The target is an ABM domain-containing protein from Microbacteriaceae.

Target sequence: MGGAPLIAKMVLLTVRDDRRNELLALLEATRVASTREPGTLQWQLHDDSDDPTTLALYESFLNENAVEEHDRSAAAIALVAAFDDCLAAPPIVHLLHTRQTGT

Starting nanobody, numbered sequentially along the chain: QVQLVESGGGLVQAGGSLRLSCAASGSIAGIKIMGWYRQAPGKERELVAAISTRSGDAYYADSVKGRFTISRDNAKNTVYLQMNSLKPEDTAVYYCAAIDFRILRIYWGQGTQVTVSS

Backbone model:
């Protein structure tokens, strides 16, 4: 059953030190909401080992409908709305489709 | 850039109704979610309602469910918030928002005042 490739986002966030706890709370709320979304396959937050201002987020979704369900959630909207106040720079976003491999 | 222009705010008695409008212009092709936030004096801005511009599926805060309805006119790139059974606690500045989740950016209108007297 060949389907469309999975959809992913890789996101780098440069966080203002005095707003880090606020942003982490919003990220956690979004992670929790994502566990209830059957089409959100991964939603993983990473600390940068060398740079305490950097967080990395990897998201993967079954299809475009799954992305839309995640993006319209209250938690995701609240998270994005906080970026102007909580980030030191605009987020870096890569929109991706998972590469299909031969087997 | 995206420009958002709100209208329709005002003073109304409790139990009354208002309809807010927000017209979007500019680089709007990437906008998949539009909605309404509100901010009462001394409080944080809170999400009230949001709508997908593709599917028309809507989200509502618990405090407004059953009283507020969000809708969109795609031909006019305009989003509406029908507010019924208004309560004094609905008093706030209401801001239109448009969200581009491809670049994780939110755009704001300048706000329209809604005042509900008891």
């Amino acid at each position: 059953m060949g389907g469309a490739p999975l959809i992913a986002k890789m996101v780098l966030l440069t966080v203002r030190d005095d707003r880090r706890n606020e942003l982490l709370a919003l990220l956690e709320a979004t992670r929790v909401a994502s566990t209830r979304e059957p089409g959100t396959l991964q939603w993983q937050l990473h600390d940068d080992s060398d740079d305490p201002t950097t967080l990395a987020l990897y998201e993967s979704f079954l299809n475009e409908n799954a992305v839309e369900e995640h993006d319209r959630s209250a938690a995701a909207i609240a998270l994005v709305a906080a970026f102007d106040d909580c980030l030191a720079a605009p987020p870096i976003v890569h929109l991706l489709h998972t590469r299909q491999t031969g087997t | 850039q995206v420009q958002l222009v709100e209208s329709g705010g005002g003073l109304v008695q409790a139990g009354g109704s208002l309809r807010l409008s927000c017209a979007a212009s500019g680089s709007i092709a990437g906008i998949k979610i539009m909605g309404w936030y509100r901010q009462a004096p001394g409080k944080e801005r809170e999400l009230v309602a949001a709508i997908s511009t593709r599917s028309g599926d809507a989200y509502y805060a618990d405090s407004v469910k059953g009283r507020f309805t969000i809708s969109r006119d795609n031909a006019k790139n305009t989003v509406y918030l029908q507010m019924n059974s208004l309560k004094p606690e609905d008093t706030a500045v209401y801001y239109c928002a448009a969200i581009d989740f491809r670049i994780l950016r939110i755009y704001w209108g300048q706000g329209t005042q809604v005042t509900v007297s008891s």

All the structures and binding effects described here were computed, and none was measured.

Round 1 tried Y59F/I103L. The binder's Tyr59, in CDR2, had rested against the target's Ala74, while Ile103, in CDR3, only grazed the target's Pro91 and Val93. Predicted binding was essentially unchanged, so the starting design remained the running best. Phe59 leaned on the target's Arg72 instead, and Leu103 stayed peripheral. A few neighboring contacts faded, but these conservative swaps seemed to matter little.

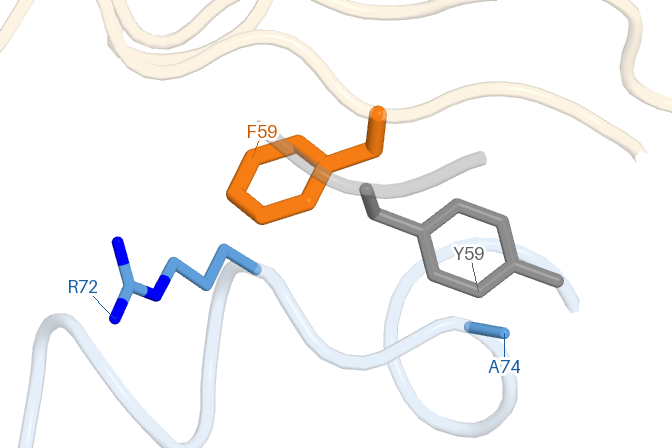
Y59F near the target's Arg72 and Ala74, with the old side chain in gray, the new one in orange and target residues in blue. In every panel, a dashed line is a polar contact in that particular model; the description keeps to bonds found in a majority of the models.

Round 2 combined I33Y/S55L/F101Y, one mutation in each CDR. On the target, Ile33 had touched Arg72 and Ile77, and Ser55 had hydrogen-bonded to Glu68. Phe101 had sat against the target's Asp71, Ala76, Ile77 and Val80, with a backbone hydrogen bond to Lys9. The set was predicted to be very harmful, and no reliable complex emerged. Added bulk or the loss of the serine hydroxyl may have been responsible.

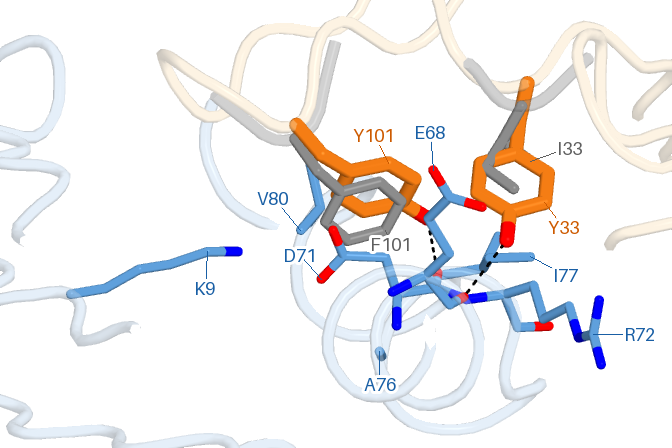
F101Y and I33Y beside target residues including Asp71, Arg72, Ile77 and Val80.

In round 3, S52H/S55N replaced two CDR2 serines that hydrogen-bonded to the target's Glu68. The pair was predicted to be neutral and was not kept. His52 settled against the target's Arg72, which Asn55 just brushed. Evidently the serines' hydrogen bonds were not indispensable.

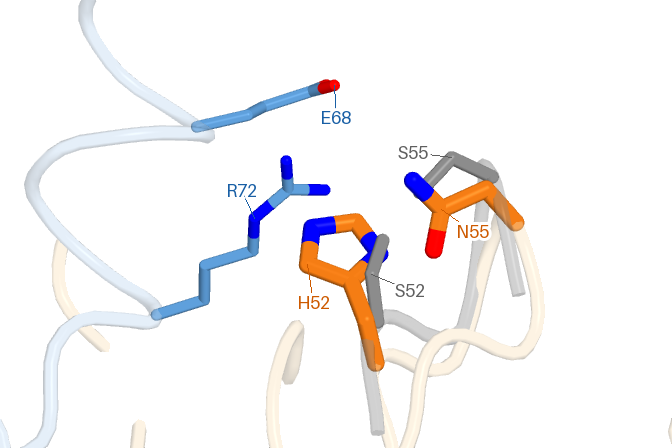
S52H and S55N with the target's Glu68 and Arg72.

Round 4 changed the same partners of the target's Glu68 with S52R/S55K. Predicted binding was reduced, and the binder's placement became uncertain. Positive charges might seem a natural match for a glutamate, but these long side chains would also lie near the target's Arg72 and the binder's own Arg54, where repulsion is plausible.

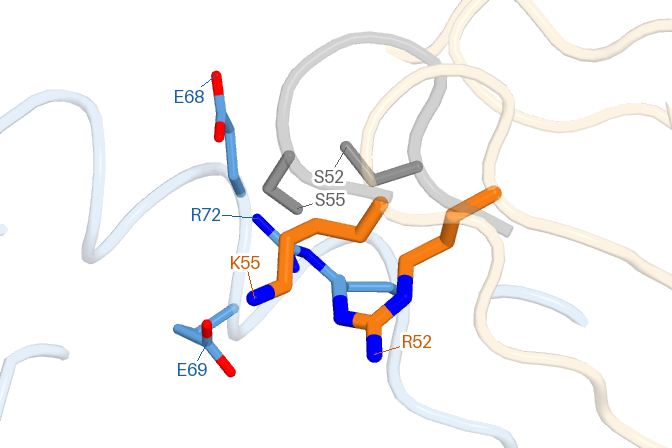
S52R and S55K with the target's Glu68, Glu69 and Arg72.

Round 5 introduced D57I/L104I/I106W. Asp57, in CDR2, had formed a salt bridge with the target's Arg72. In CDR3, Leu104 had occupied a hydrophobic patch made of the target's Val11, Val80, Phe83, Pro91 and Val93, and Ile106 had touched its Ala81. The combination was predicted to be strongly deleterious, with no dependable binding geometry. It removed a charge pair and reshaped two packing residues, and any of these could have hurt.

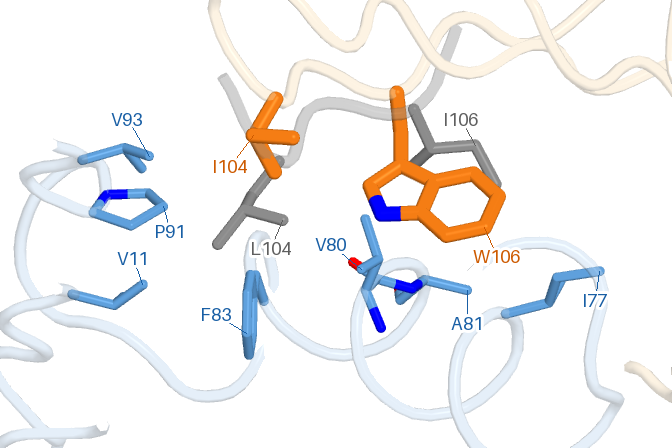
L104I and I106W, laid onto the earlier design's pose, near target residues including Val11, Val80, Ala81 and Phe83.

For round 6, the mutations were S52Y/F101Y. Ser52 had bonded to the target's Glu68, and Phe101 had lain along the target helices from Asp71 to Val80. Predicted binding was sharply reduced. With no trustworthy structure, neither tyrosine could be singled out.

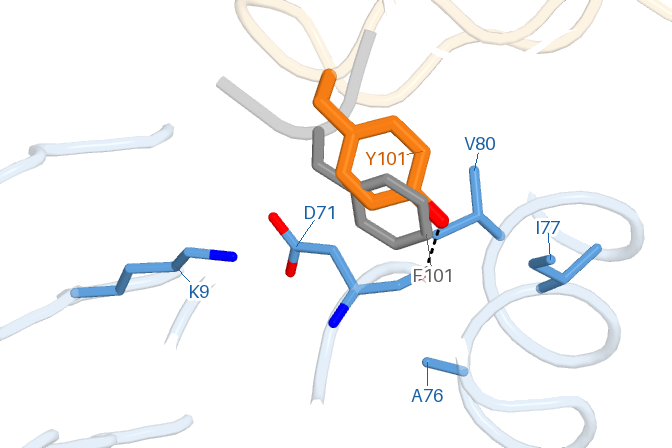
F101Y among the target's Lys9, Asp71, Ala76, Ile77 and Val80.

Round 7, S52N/R102E, altered the same Glu68-binding serine along with CDR3's Arg102, which had lain against the target's Leu95. This was predicted to be very harmful and gave no convincing pose. Reversing a charge against an acidic target may have been costly, although the contact with a leucine does not explain it.

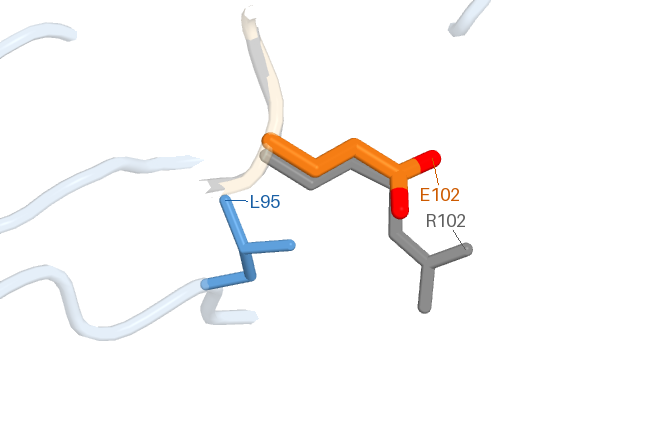
R102E beside the target's Leu95.

Round 8 tested R102F/L104N, replacing the binder residues that covered the target's Leu95 and its hydrophobic patch around Phe83. Predicted binding was greatly reduced, and the complex could not be modelled with confidence. A small polar amide is probably a poor substitute for leucine on that patch, though Phe102 may have contributed.

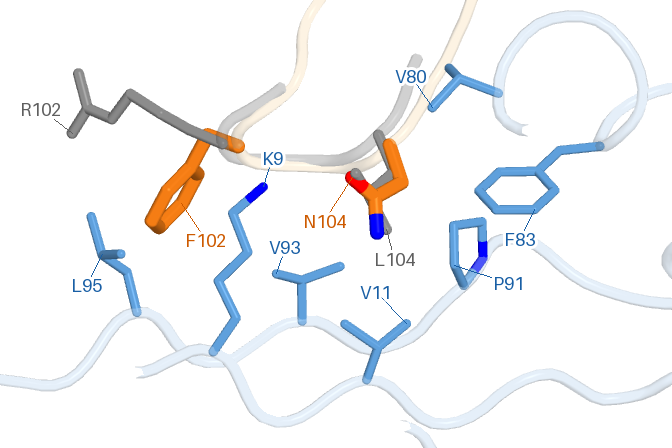
R102F and L104N near target residues including Val11, Phe83, Val93 and Leu95.

Round 9 brought Y59W/I106M, at the binder positions touching the target's Ala74 and Ala81, respectively. Predicted binding was greatly improved, and this design became the running best. Trp59 packed against the target's Arg72, while Met106 kept the Ala81 contact. A broad indole can shelter an arginine side chain, and flexible methionine can adapt to a helix surface. Either could have helped, but the contacts alone do not account for so large a gain.

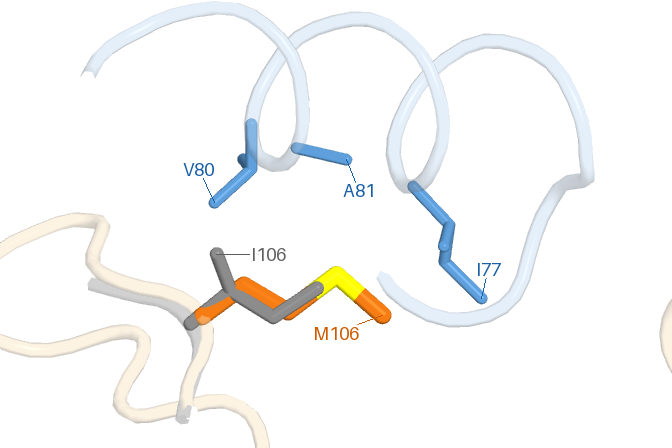
I106M with the target's Ile77, Val80 and Ala81.

Round 10 applied F101Y/L104Y to that design, in which Phe101 touched the target's Asp71 and Leu104 met its Val11, Phe83 and Val93. The pair was predicted to be deleterious and was dropped. Tyr101 hydrogen-bonded to the backbone of the target's Asp71, and Tyr104 to its Glu59, but the binder's Trp59 lost its hold on the target's Arg72. The new bonds may not have repaid that disturbance.

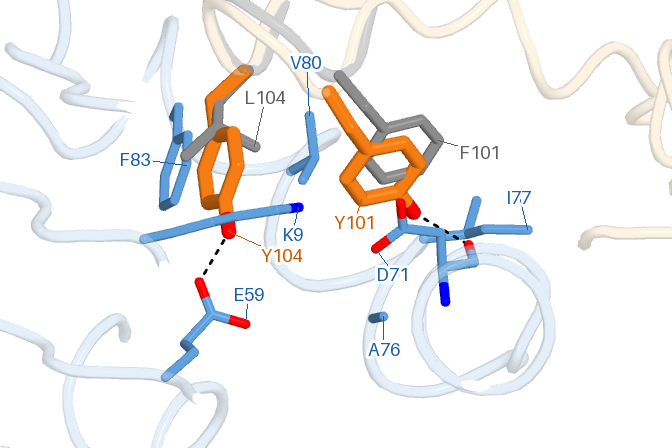
F101Y and L104Y near target residues including Lys9, Glu59, Asp71 and Phe83.

In round 11 came S52T/L104Y. Ser52 had hydrogen-bonded to the target's Glu68, and Leu104 had covered the patch around its Phe83. These mutations were predicted to be helpful, and both entered the running best. Thr52 packed against Glu68, while Tyr104 spanned the hydrophobic patch and hydrogen-bonded to the target's Lys9 and Glu59. Tyrosine seems suited to a greasy surface with a charged rim, although its different fortunes in rounds 10 and 11 suggest that the accompanying mutation mattered.

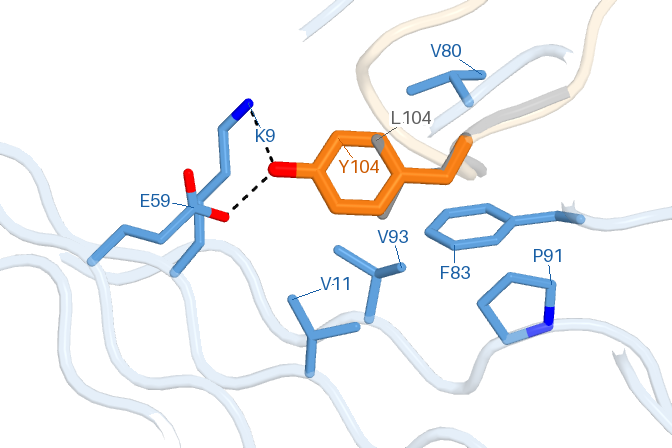
L104Y with target residues including Lys9, Val11, Glu59, Phe83 and Val93.

Round 12 made G56D/A58T/F101Y. In CDR2, Gly56 had no lasting target contact and Ala58 only skimmed the target's Arg72. Phe101 had touched the target's Asp71 and Val80 and bonded through its backbone to Lys9. Predicted binding was markedly reduced. Tyr101 again bonded to the Asp71 backbone, but neither Asp56 nor Thr58 engaged the target, and the binder's Trp59 shifted from Arg72 to Ala74. Replacing a glycine may have strained the CDR2 turn.

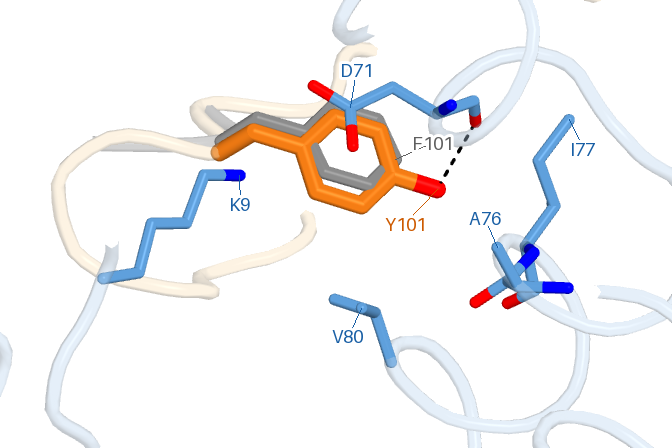
F101Y with the target's Lys9, Asp71, Ala76, Ile77 and Val80.

Round 13 tried K32E/I33V/F101Y. In CDR1, Lys32 had made no steady contact, and Ile33 had touched the target's Arg72 and Ile77. Phe101 was again the residue against the target's Asp71 and Val80. The trio was predicted to be beneficial and became the running best. Tyr101 made its hydrogen bond to the Asp71 backbone, Val33 packed on Asp71 and Arg72, and the binder's framework residues Tyr37 and Leu47 closed onto the target's Ile77. The smaller valine may have let the binder seat itself better around Tyr101. Glu32 lay near the like-charged Asp71, so its contacts do not explain the gain.

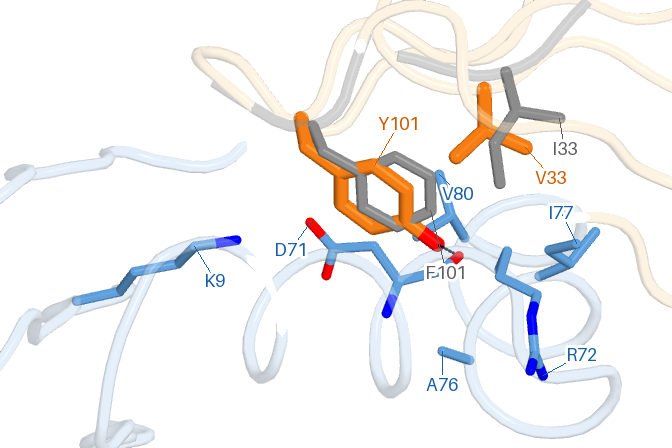
F101Y and I33V near target residues including Asp71, Arg72, Ile77 and Val80.

Round 14 was R54Q/Y101N/Y104W. Arg54, in CDR2, had formed salt bridges with the target's Glu64 and Glu68 and a hydrogen bond with Asn65. The binder's tyrosines had anchored CDR3 at the target's Asp71 and the Phe83 patch. The set was predicted to be severely harmful, leaving no credible pose. Losing a positive charge and both phenol groups probably weakened several anchors at once.

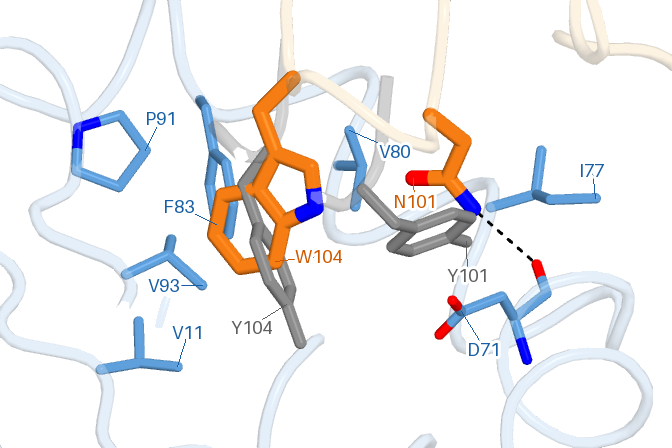
Y101N and Y104W near target residues including Val11, Asp71, Val80 and Phe83.

With Y101R/R102Y/Y104M, round 15 replaced those same tyrosines and the arginine lying on the target's Leu95. Predicted binding was reduced. Arg101 reached a salt bridge with the target's Glu64 but left Asp71 and Val80, while Tyr102 kept the Leu95 contact. Met104 covered less of the patch and lacked the bonds to the target's Lys9 and Glu59. The new charge pair apparently could not offset these losses.

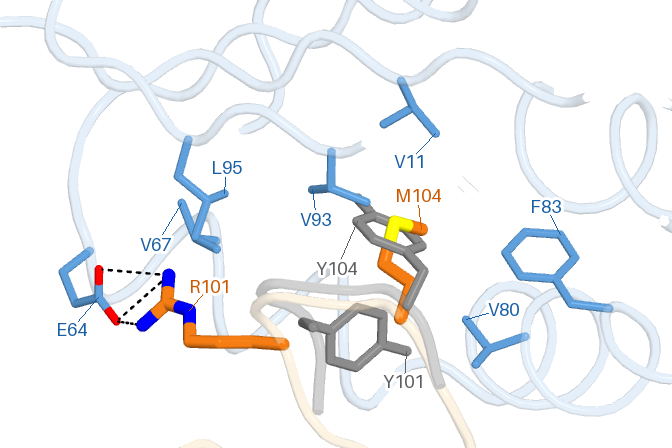
Y101R and Y104M near target residues including Val11, Glu64, Val80 and Phe83.

Round 16 combined R54K/I99L/Y104N. Arg54 had engaged the target's Glu64, Asn65 and Glu68, CDR3's Ile99 had touched its Ile77, and Tyr104 had filled the Phe83 patch. The result was predicted to be highly deleterious, and no reliable pose was found. As in round 8, asparagine at 104 probably left the patch poorly covered, though the two conservative swaps cannot be cleared.

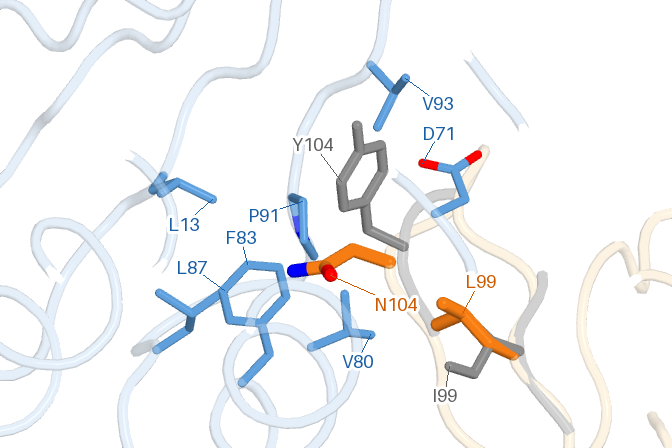
I99L and Y104N, laid onto the earlier design's pose, near target residues including Val80, Phe83, Pro91 and Val93.

Round 17 tested W59Q/Y101R. Trp59 had covered the target's Arg72 and Ala74, and Tyr101 its Asp71 and Val80. Predicted binding was heavily reduced. Gln59 made only glancing contact. Arg101 again paired with the target's Glu64, but it sat near the target's positive Lys9, and the binder's Arg54 lost its own bridge to Glu64. The arginines may have competed for one partner while the aromatic packing disappeared.

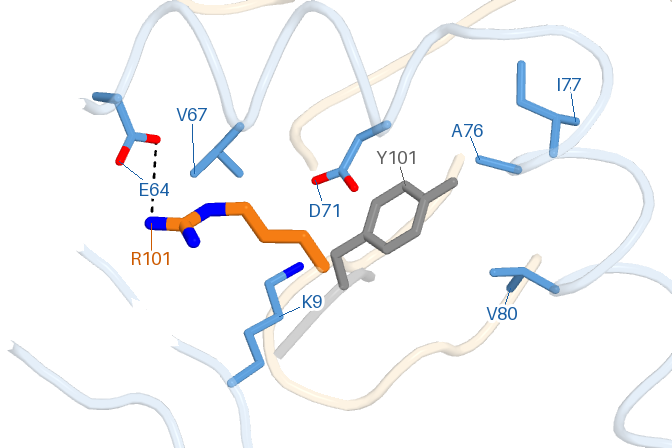
Y101R with target residues including Lys9, Glu64, Asp71 and Val80.

Round 18 introduced A50V/D57P/R102H. Ala50, in CDR2, had barely reached the target's Arg72 and Ile77, Asp57 had formed a salt bridge with Arg72, and Arg102 had rested on its Leu95. The mutations were predicted to be harmful and were discarded. Val50 packed on Ile77 and His102 stayed on Leu95, but Pro57 could only lean against Arg72, from which the binder's Trp59 withdrew. Losing the charge pair and stiffening the loop are plausible causes.

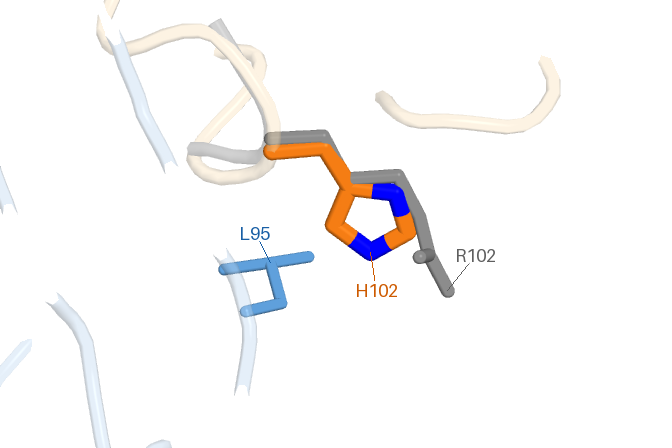
R102H beside the target's Leu95.

The best design overall came from round 13 and carried K32E/I33V/S52T/Y59W/F101Y/L104Y/I106M. Its modelled interface was confident, and its predicted binding was greatly improved over the start.

Final sequence: QVQLVESGGGLVQAGGSLRLSCAASGSIAGIEVMGWYRQAPGKERELVAAITTRSGDAWYADSVKGRFTISRDNAKNTVYLQMNSLKPEDTAVYYCAAIDYRIYRMYWGQGTQVTVSS

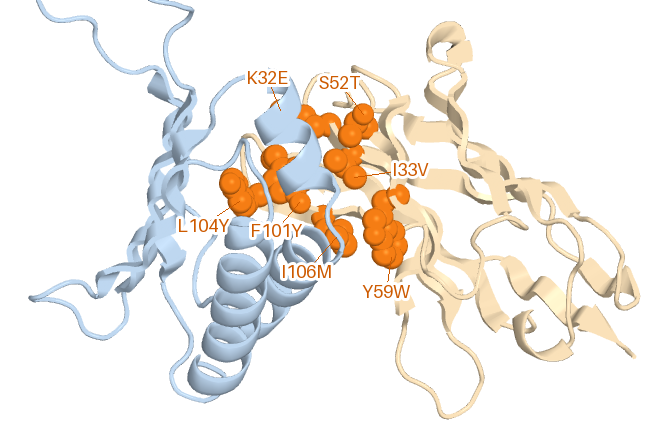
The whole final complex, with the target in pale blue, the binder in pale orange and the side chains that differ from the start as orange spheres.

Because mutations always arrived in groups, the lessons for individual positions are inferences. The predictions favor a CDR3 that covers the target's hydrophobic surface and bonds to its polar edges. At binder position 104, that means leucine or, in the right company, tyrosine, which reaches the target's Lys9 and Glu59. Position 101 suits an aromatic ring against the target's Asp71 and Val80, although tyrosine featured in a gain only alongside Glu32 and Val33. The binder's Ile99 and Met106, with its framework Tyr37 and Leu47, supply nonpolar cover for the target helix bearing Ile77 and Ala81.

In CDR2, the predictions favor Arg54 facing the target's Glu64 and Glu68, a compact threonine at 52, and both Asp57 and Trp59 attending the target's Arg72. They disfavor combinations that put asparagine at 104, replace the ring at 101, add positive charges at 52 and 55, or remove Gly56 or Asp57. A new hydrogen bond or salt bridge was not enough to improve predicted binding when the surrounding packing gave way.